Designing a minibinder for an enamine/imine deaminase

The target is an enamine/imine deaminase, an enzyme that breaks down reactive intermediates of amino acid metabolism. The site is a mostly helical surface where small nonpolar side chains lie among polar and acidic ones.

Target sequence: MSIERLETGARMSRIVKHNGTVYLCGQVCSDAEQNITEQTQTMLNKVEALLEQAGSSKKHMLSATIYVKSMEYFADMNAVWDAWVPEGYAPARACVEAKMARDALLVEISVVAALK

The binder has 80 residues and meets this surface mainly through four strands.

Starting design: SDFRYIEKVEILLENDKFVIVKVSFKENDLSEEERERIARAAVERLLDERGLGDKVRFKSGNAGYPGSVAFALLFPERRR

Co-folded model of the target and the binder:
Amino acid sequence: MSIERLETGARMSRIVKHNGTVYLCGQVCSDAEQNITEQTQTMLNKVEALLEQAGSSKKHMLSATIYVKSMEYFADMNAVWDAWVPEGYAPARACVEAKMARDALLVEISVVAALK
Amino acid sequence: SDFRYIEKVEILLENDKFVIVKVSFKENDLSEEERERIARAAVERLLDERGLGDKVRFKSGNAGYPGSVAFALLFPERRR
């Protein structure tokens, strides 16, 4: 059971694969100047792209942990999430408030998925 | 009408697959369920006025902090 690591830097790999399971590094928006809905959408675009690169998809997510800077963003984030998640394929999800690594970041996600 | 509780309706994000619409409320004593019902009705009315009422599908909204509701309005998938 080898571990496959993709796009590995000094601090982290962007994708780790082991035993048919895909682990993504934490994903954030493309532009921290974006509002919460734009940050969520661009964050999820990056998740989807990495899952496809890994041989997975958003229909194969197992677990998603969403961190929001403040619960004031919860409803706006969820509206984008609900539009993005394929019907019938929602992962096990948690959403919690957390202090972000950069002040301008409003949302971050950690995803574990199965291979296709 | 119940729409007197609404401060504003704004589009937060729009693309070729969906629109995110946020309904903000004036100060009120409404429950989350009542705010969601009123917010949905207001958005449905706006869609009907524009002839779009049967062209989008609502996803469930969540009551927002402080007292707002956001919806995703999904467009039908296109075929190629």

All structures and binding outcomes described here are computed predictions, and none comes from an experiment. Each mutant makes one change to the incumbent, the best design up to that point.

1. Problem: What does serine in place of Leu12, on the binder's first strand, do? Solution: The mutant is expected to be a weaker binder than the starting design. Leu12 rests against the target's Thr37 and Asp76 and makes a backbone hydrogen bond to Thr37. With serine, the binder cannot be placed reliably, perhaps because the small polar side chain offers too little packing surface. Leucine stays.

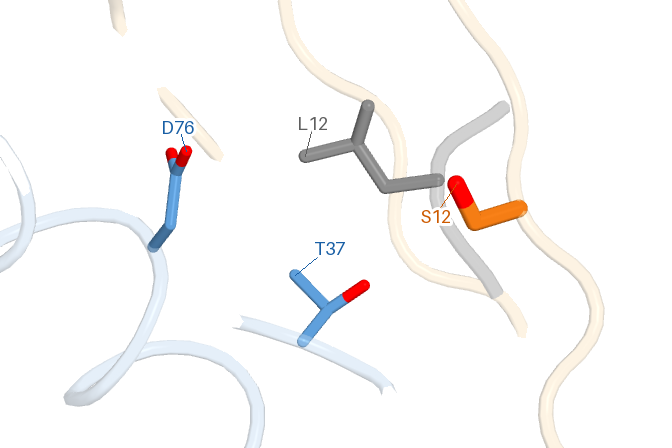
Serine (orange) in place of Leu12 (gray), overlaid on the incumbent's pose, with the target's Thr37 and Asp76 (blue). The close-ups each come from a single predicted structure, whose polar contacts are dashed; the text counts only contacts that most of the models share.

2. Problem: How does aspartate in place of Ala70, on the fourth strand, fare? Solution: A weaker binder is expected, so alanine remains. Ala70 only grazes the target's Ala75, Asp76 and Ala79, and the mutant's position on the target is uncertain. A carboxylate here would plausibly have to shed water while approaching another negative charge, and both cost energy.

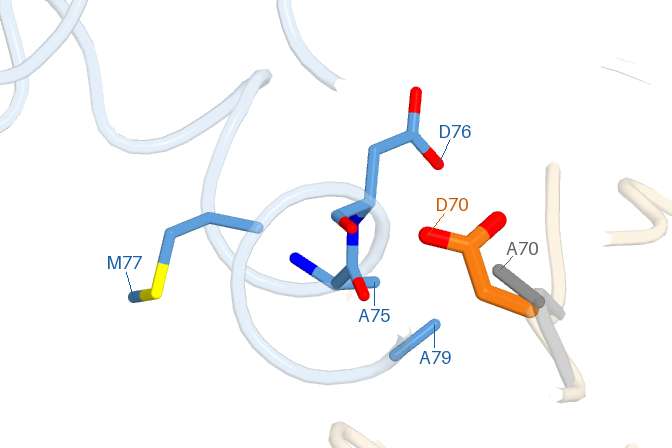
Aspartate in place of Ala70, overlaid on the incumbent's pose, with the target's Ala75, Asp76, Met77 and Ala79.

3. Problem: What follows from glutamate in place of Lys22, on the second strand? Solution: This mutant is expected to bind more weakly and is dropped. Lys22 lies against the target's Asp76 and forms a salt bridge with it. Glutamate yields no dependable bound arrangement, probably because reversing the charge turns that attraction into repulsion.

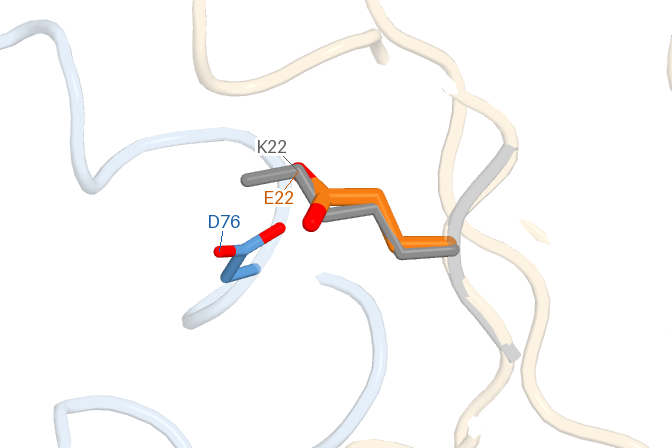
Glutamate in place of Lys22, overlaid on the incumbent's pose, with the target's Asp76.

4. Problem: What about tryptophan in place of Ile20, also on the second strand? Solution: The prediction is a weaker binder, and the starting design remains the incumbent. Ile20 makes nonpolar contact with the target's Ala79 and Val80, while the mutant has no trustworthy placement. Tryptophan is hydrophobic too, so the likely trouble is fitting its broad, rigid rings into the same space.

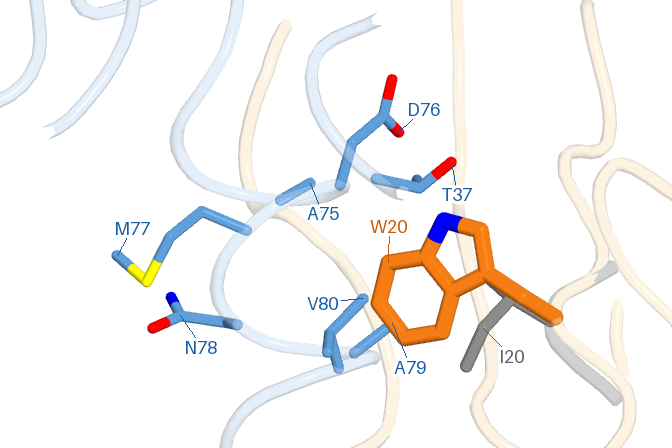
Tryptophan in place of Ile20, overlaid on the incumbent's pose, with target residues including Asp76, Ala79 and Val80.

5. Problem: What is the effect of valine in place of Asn62, on the third strand? Solution: The mutant is expected to be a stronger binder and becomes the incumbent. Valine touches the target's Ala75 and Asn78, as asparagine does, and the binder's Ser60 gains contact with the target's Asp82. Valine suits strands, so a small shift in how this strand sits may explain the gain in this particular design.

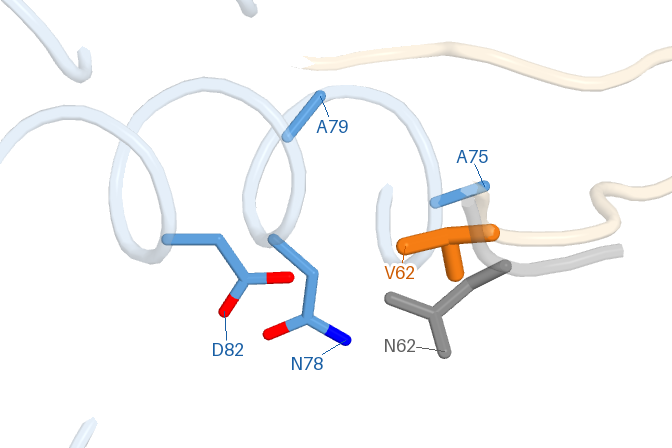
Valine in place of Asn62, with the target's Ala75, Asn78, Ala79 and Asp82.

6. Problem: How does tyrosine in place of Phe18, on the second strand, compare? Solution: A stronger binder is expected, and Tyr18 is carried forward with Val62. In the incumbent, Phe18 contacts only the target's Ala83. Tyrosine keeps that contact, reaches the target's Gln41 and Trp84, and hydrogen bonds to Gln41. The benefit probably comes from giving that amide a hydroxyl partner while preserving the aromatic ring.

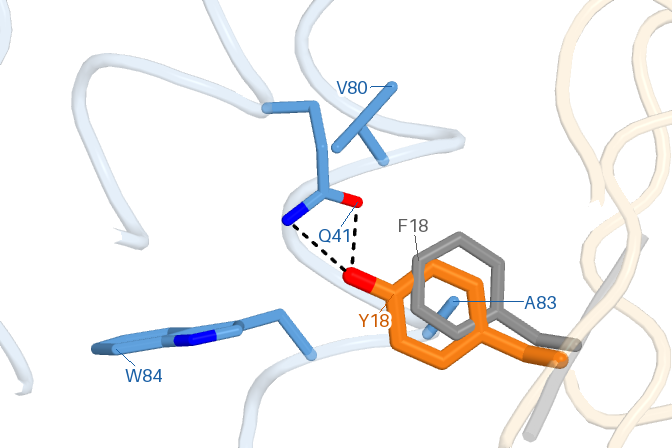
Tyrosine in place of Phe18, with the target's Gln41, Val80, Ala83 and Trp84.

7. Problem: What does serine in place of Leu12 do in this incumbent? Solution: It is expected to give a far weaker binder and is discarded. Both leucine and serine touch the target's Thr37, so the contacts alone do not explain the drop. Leucine may cover that residue more fully or help hold the binder's first strand in shape.

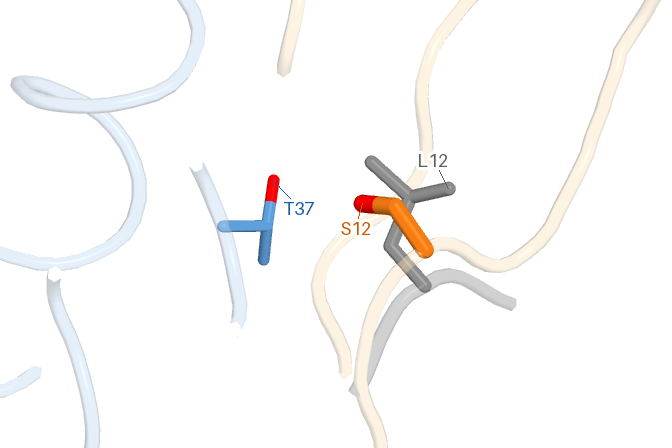
Serine in place of Leu12, with the target's Thr37.

8. Problem: What happens with asparagine in place of Tyr18? Solution: Predicted binding is far weaker, so tyrosine stays. Tyr18 hydrogen bonds to the target's Gln41 and lies against Gln41, Ala83 and Trp84, whereas the mutant settles into no reliable position. Asparagine can also form hydrogen bonds, but it presumably lacks the reach and flat surface needed to span these residues.

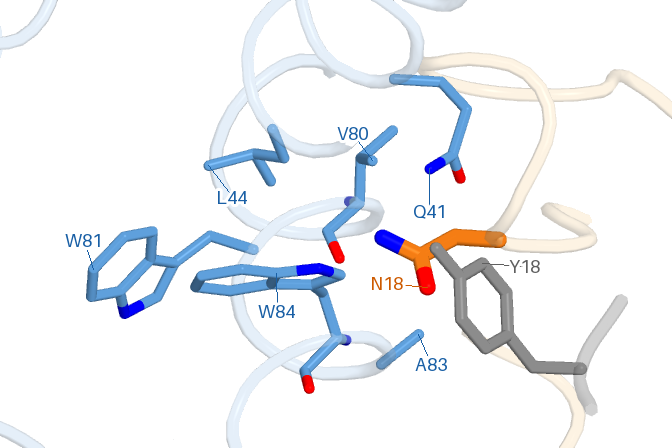
Asparagine in place of Tyr18, overlaid on the incumbent's pose, with target residues including Gln41, Ala83 and Trp84.

9. Problem: How does arginine in place of Lys17, in a binder loop, fare? Solution: The mutant is expected to bind about as well as the incumbent, which is kept. Lys17 sits near a like charge, the target's Lys58. Arginine adds a salt bridge to the target's Glu48 but remains close to Lys58. The new pairing may be worth little because water competes well for charges at a protein's surface.

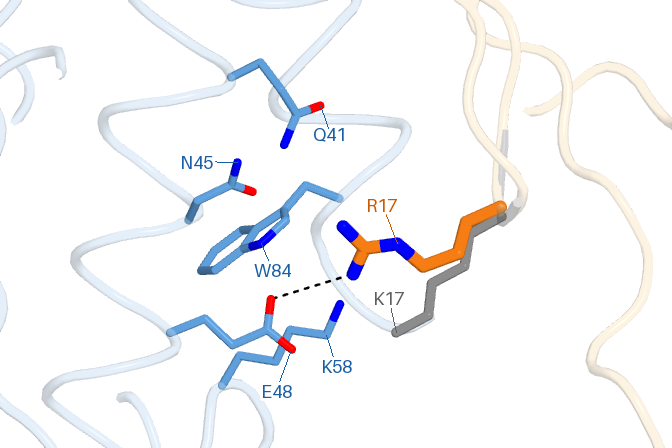
Arginine in place of Lys17, with target residues including Glu48 and Lys58.

10. Problem: What comes of aspartate in place of Asn15, on the first strand? Solution: A far weaker binder is expected, and asparagine is retained. Asn15 just brushes the target's Gln41. Aspartate makes no lasting target contact, and the binder's Tyr18 loses touch with the target's Trp84. The added charge may disturb how the tyrosine is positioned, which would give a peripheral residue a large indirect effect.

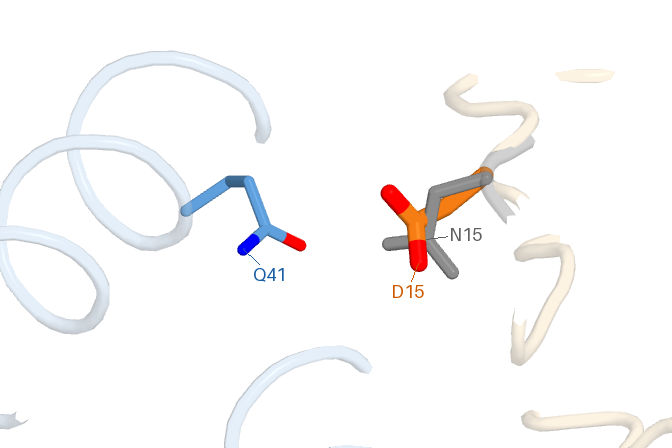
Aspartate in place of Asn15, with the target's Gln41.

11. Problem: What about asparagine in place of Leu13, on the same strand? Solution: This mutant is expected to be a far weaker binder and is set aside. Leu13 leans on the target's Gln41, and with asparagine the bound arrangement becomes uncertain. The two side chains are broadly similar in size, which suggests that leucine's nonpolar character matters, even against a polar residue.

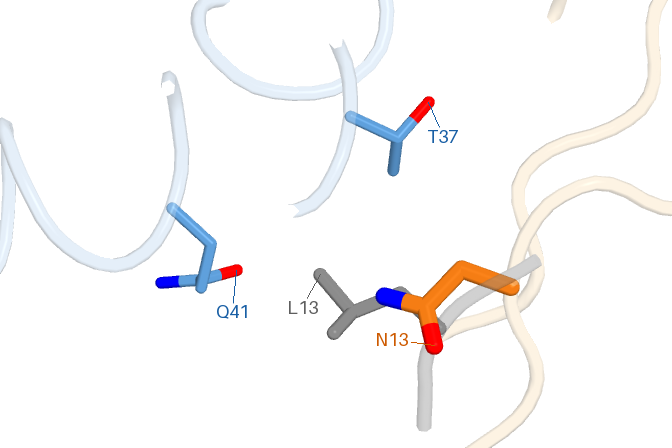
Asparagine in place of Leu13, with the target's Thr37 and Gln41.

12. Problem: What does isoleucine in place of Lys59, on the third strand, do? Solution: Binding is predicted to be far weaker, so lysine remains. Lys59 hydrogen bonds to the target's backbone at Asp82 and Val85 and lies alongside Asp82 and Glu87. The mutant cannot be placed with confidence. Isoleucine's shorter, uncharged side chain cannot donate hydrogen bonds, which probably makes it a poor match for this oxygen-rich patch.

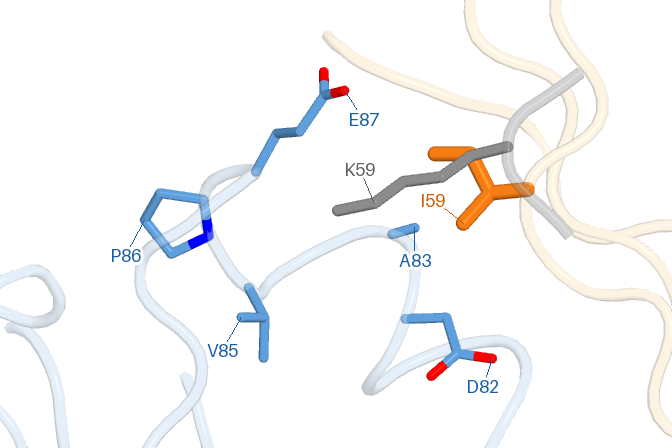
Isoleucine in place of Lys59, with target residues including Asp82, Val85 and Glu87.

13. Problem: How does alanine in place of Gly61, also on the third strand, compare? Solution: It is expected to make a stronger binder, and Ala61 joins Tyr18 and Val62 in the incumbent. Neither glycine nor alanine consistently touches the target, so direct contacts offer no explanation. Alanine allows the backbone less freedom and may steady the strand that carries Lys59 and Ser60.

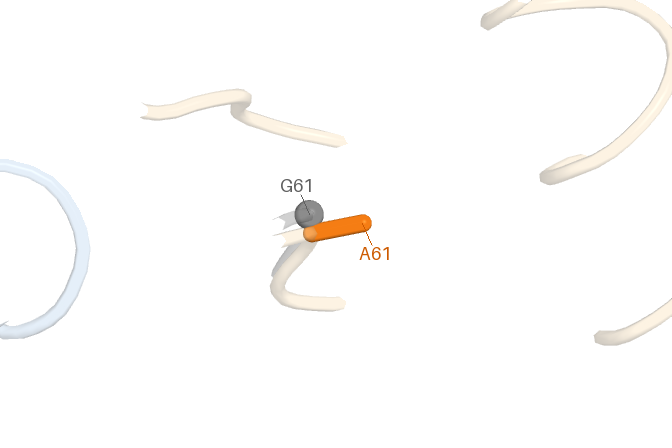
Alanine in place of Gly61, with no target residue near enough to be drawn.

14. Problem: What is the effect of arginine in place of Glu14, on the first strand? Solution: Expected binding is essentially unchanged, and the incumbent keeps glutamate. Neither side chain has a persistent partner on the target. Neighboring side chains on a strand usually point in opposite directions, so this one probably faces away while Leu13 faces the site.

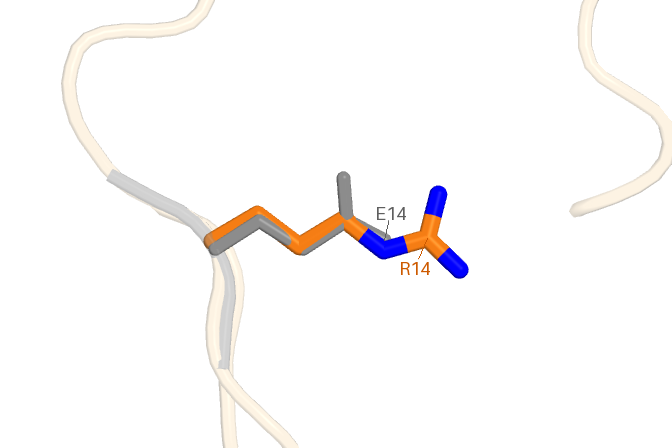
Arginine in place of Glu14, with no target residue close enough to appear.

15. Problem: What happens with phenylalanine in place of Leu12? Solution: The mutant is expected to be a far weaker binder and is not kept. Phenylalanine meets the target's Thr37 just as leucine does, leaving the loss unexplained by contacts. Taken with the serine mutants, this suggests that the position depends on size and shape as well as hydrophobicity.

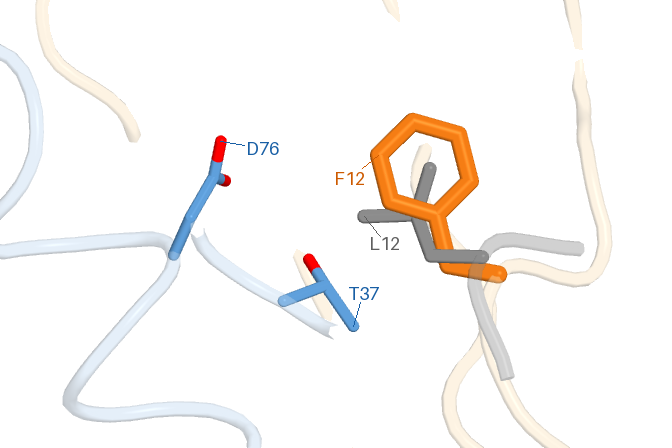
Phenylalanine in place of Leu12, with the target's Thr37 and Asp76.

16. Problem: How does isoleucine in place of Leu12 fare? Solution: A weaker binder is expected, so leucine stays. Both isomers contact the target's Thr37. Elsewhere, the binder's Leu13 gains contact with the target's Val80, while the binder's Lys22 no longer rests against the target's Asp76. Branching nearer the backbone may shift the neighboring side chains, at a cost the new contact does not repay.

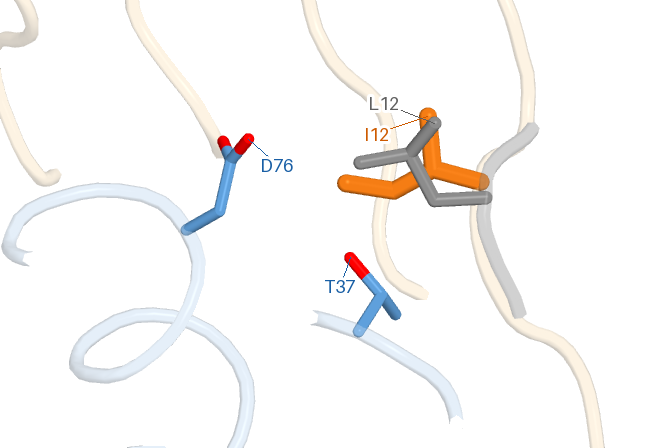
Isoleucine in place of Leu12, with the target's Thr37 and Asp76.

17. Problem: What does asparagine in place of Tyr18 do with Ala61 present? Solution: The prediction is again a far weaker binder, and the incumbent stands. Tyrosine still hydrogen bonds to the target's Gln41 and contacts Gln41, Ala83 and Trp84, while the mutant has no dependable placement. Whatever Ala61 contributes, it apparently cannot make up for the missing ring and hydroxyl.

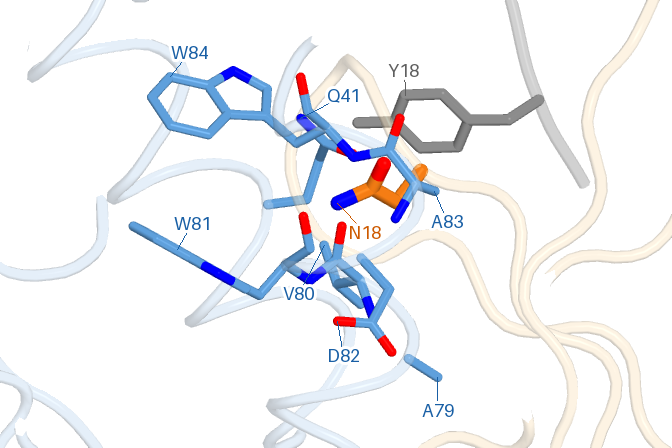
Asparagine in place of Tyr18, overlaid on the incumbent's pose, with target residues including Gln41, Val80, Ala83 and Trp84.

18. Problem: What follows from asparagine in place of Val62, which restores the starting residue? Solution: The mutant is expected to be a stronger binder and becomes the incumbent. Asparagine keeps valine's contacts with the target's Ala75 and Asn78 and adds a hydrogen bond to Asp82, which it does not make in the starting design. Tyr18 and Ala61 have both arrived since the earlier comparison, and either or both may position the strand so that the amide can reach its partner.

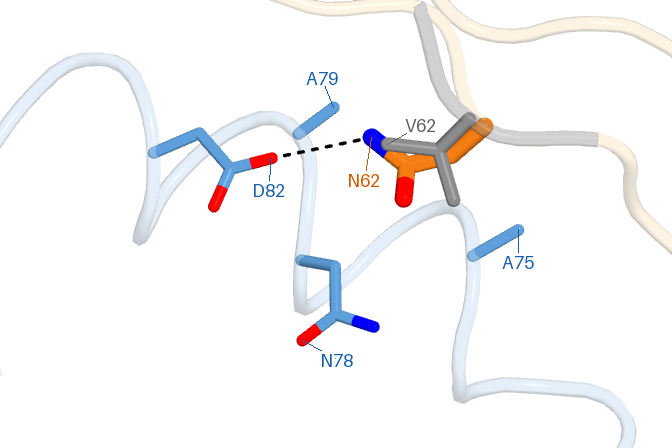
Asparagine in place of Val62, with the target's Ala75, Asn78, Ala79 and Asp82.

This last mutant is the best design overall. It is expected to be a far stronger binder than the starting design, and its interface is predicted with confidence. It differs from the start only by tyrosine in place of Phe18 and alanine in place of Gly61.

Final design: SDFRYIEKVEILLENDKYVIVKVSFKENDLSEEERERIARAAVERLLDERGLGDKVRFKSANAGYPGSVAFALLFPERRR

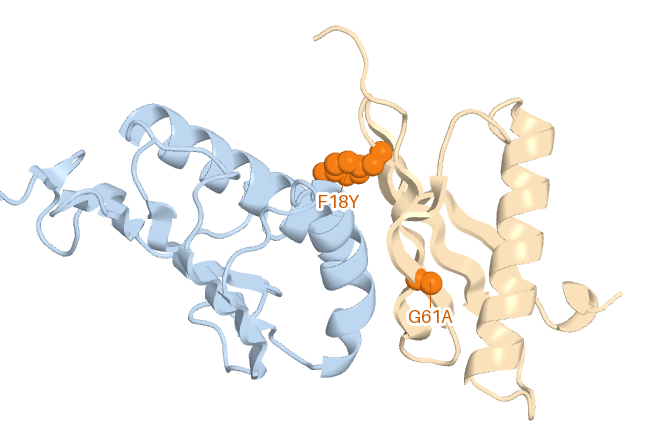
The final complex, with the target in pale blue, the binder in pale orange and the side chains that differ from the start as orange spheres.

What does this target want from a binder? The predictions favor well-fitted nonpolar side chains against its helices: Leu12 and Leu13 over the target's Thr37 and Gln41, and Ile20 over its Ala79 and Val80. The binder's Ala72 and Leu74 cover the target's Ala83, though neither is varied here. At binder position 18 they favor tyrosine, which combines contact with the target's Ala83 and Trp84 with a hydrogen bond to its Gln41.

For the acidic parts of the site, the predictions favor positive charges and hydrogen bond donors. The binder's Lys22 pairs with the target's Asp76, and its Lys59 reaches the target's backbone at Asp82 and Val85. Two untested binder residues also take part, with Arg57 forming a salt bridge to the target's Glu87 and Ser60 hydrogen bonding to the target's Asp82. Alanine is preferred to glycine at binder position 61. With Tyr18 and Ala61 present, asparagine is preferred to valine at 62, so an earlier choice can be worth revisiting as a design changes.

The predictions disfavor acidic side chains at binder positions 15, 22 and 70, small polar ones at 12, 13 and 18, and bulky rings at 12 and 20. They also disfavor isoleucine in place of Lys59, and even in place of its own isomer, Leu12.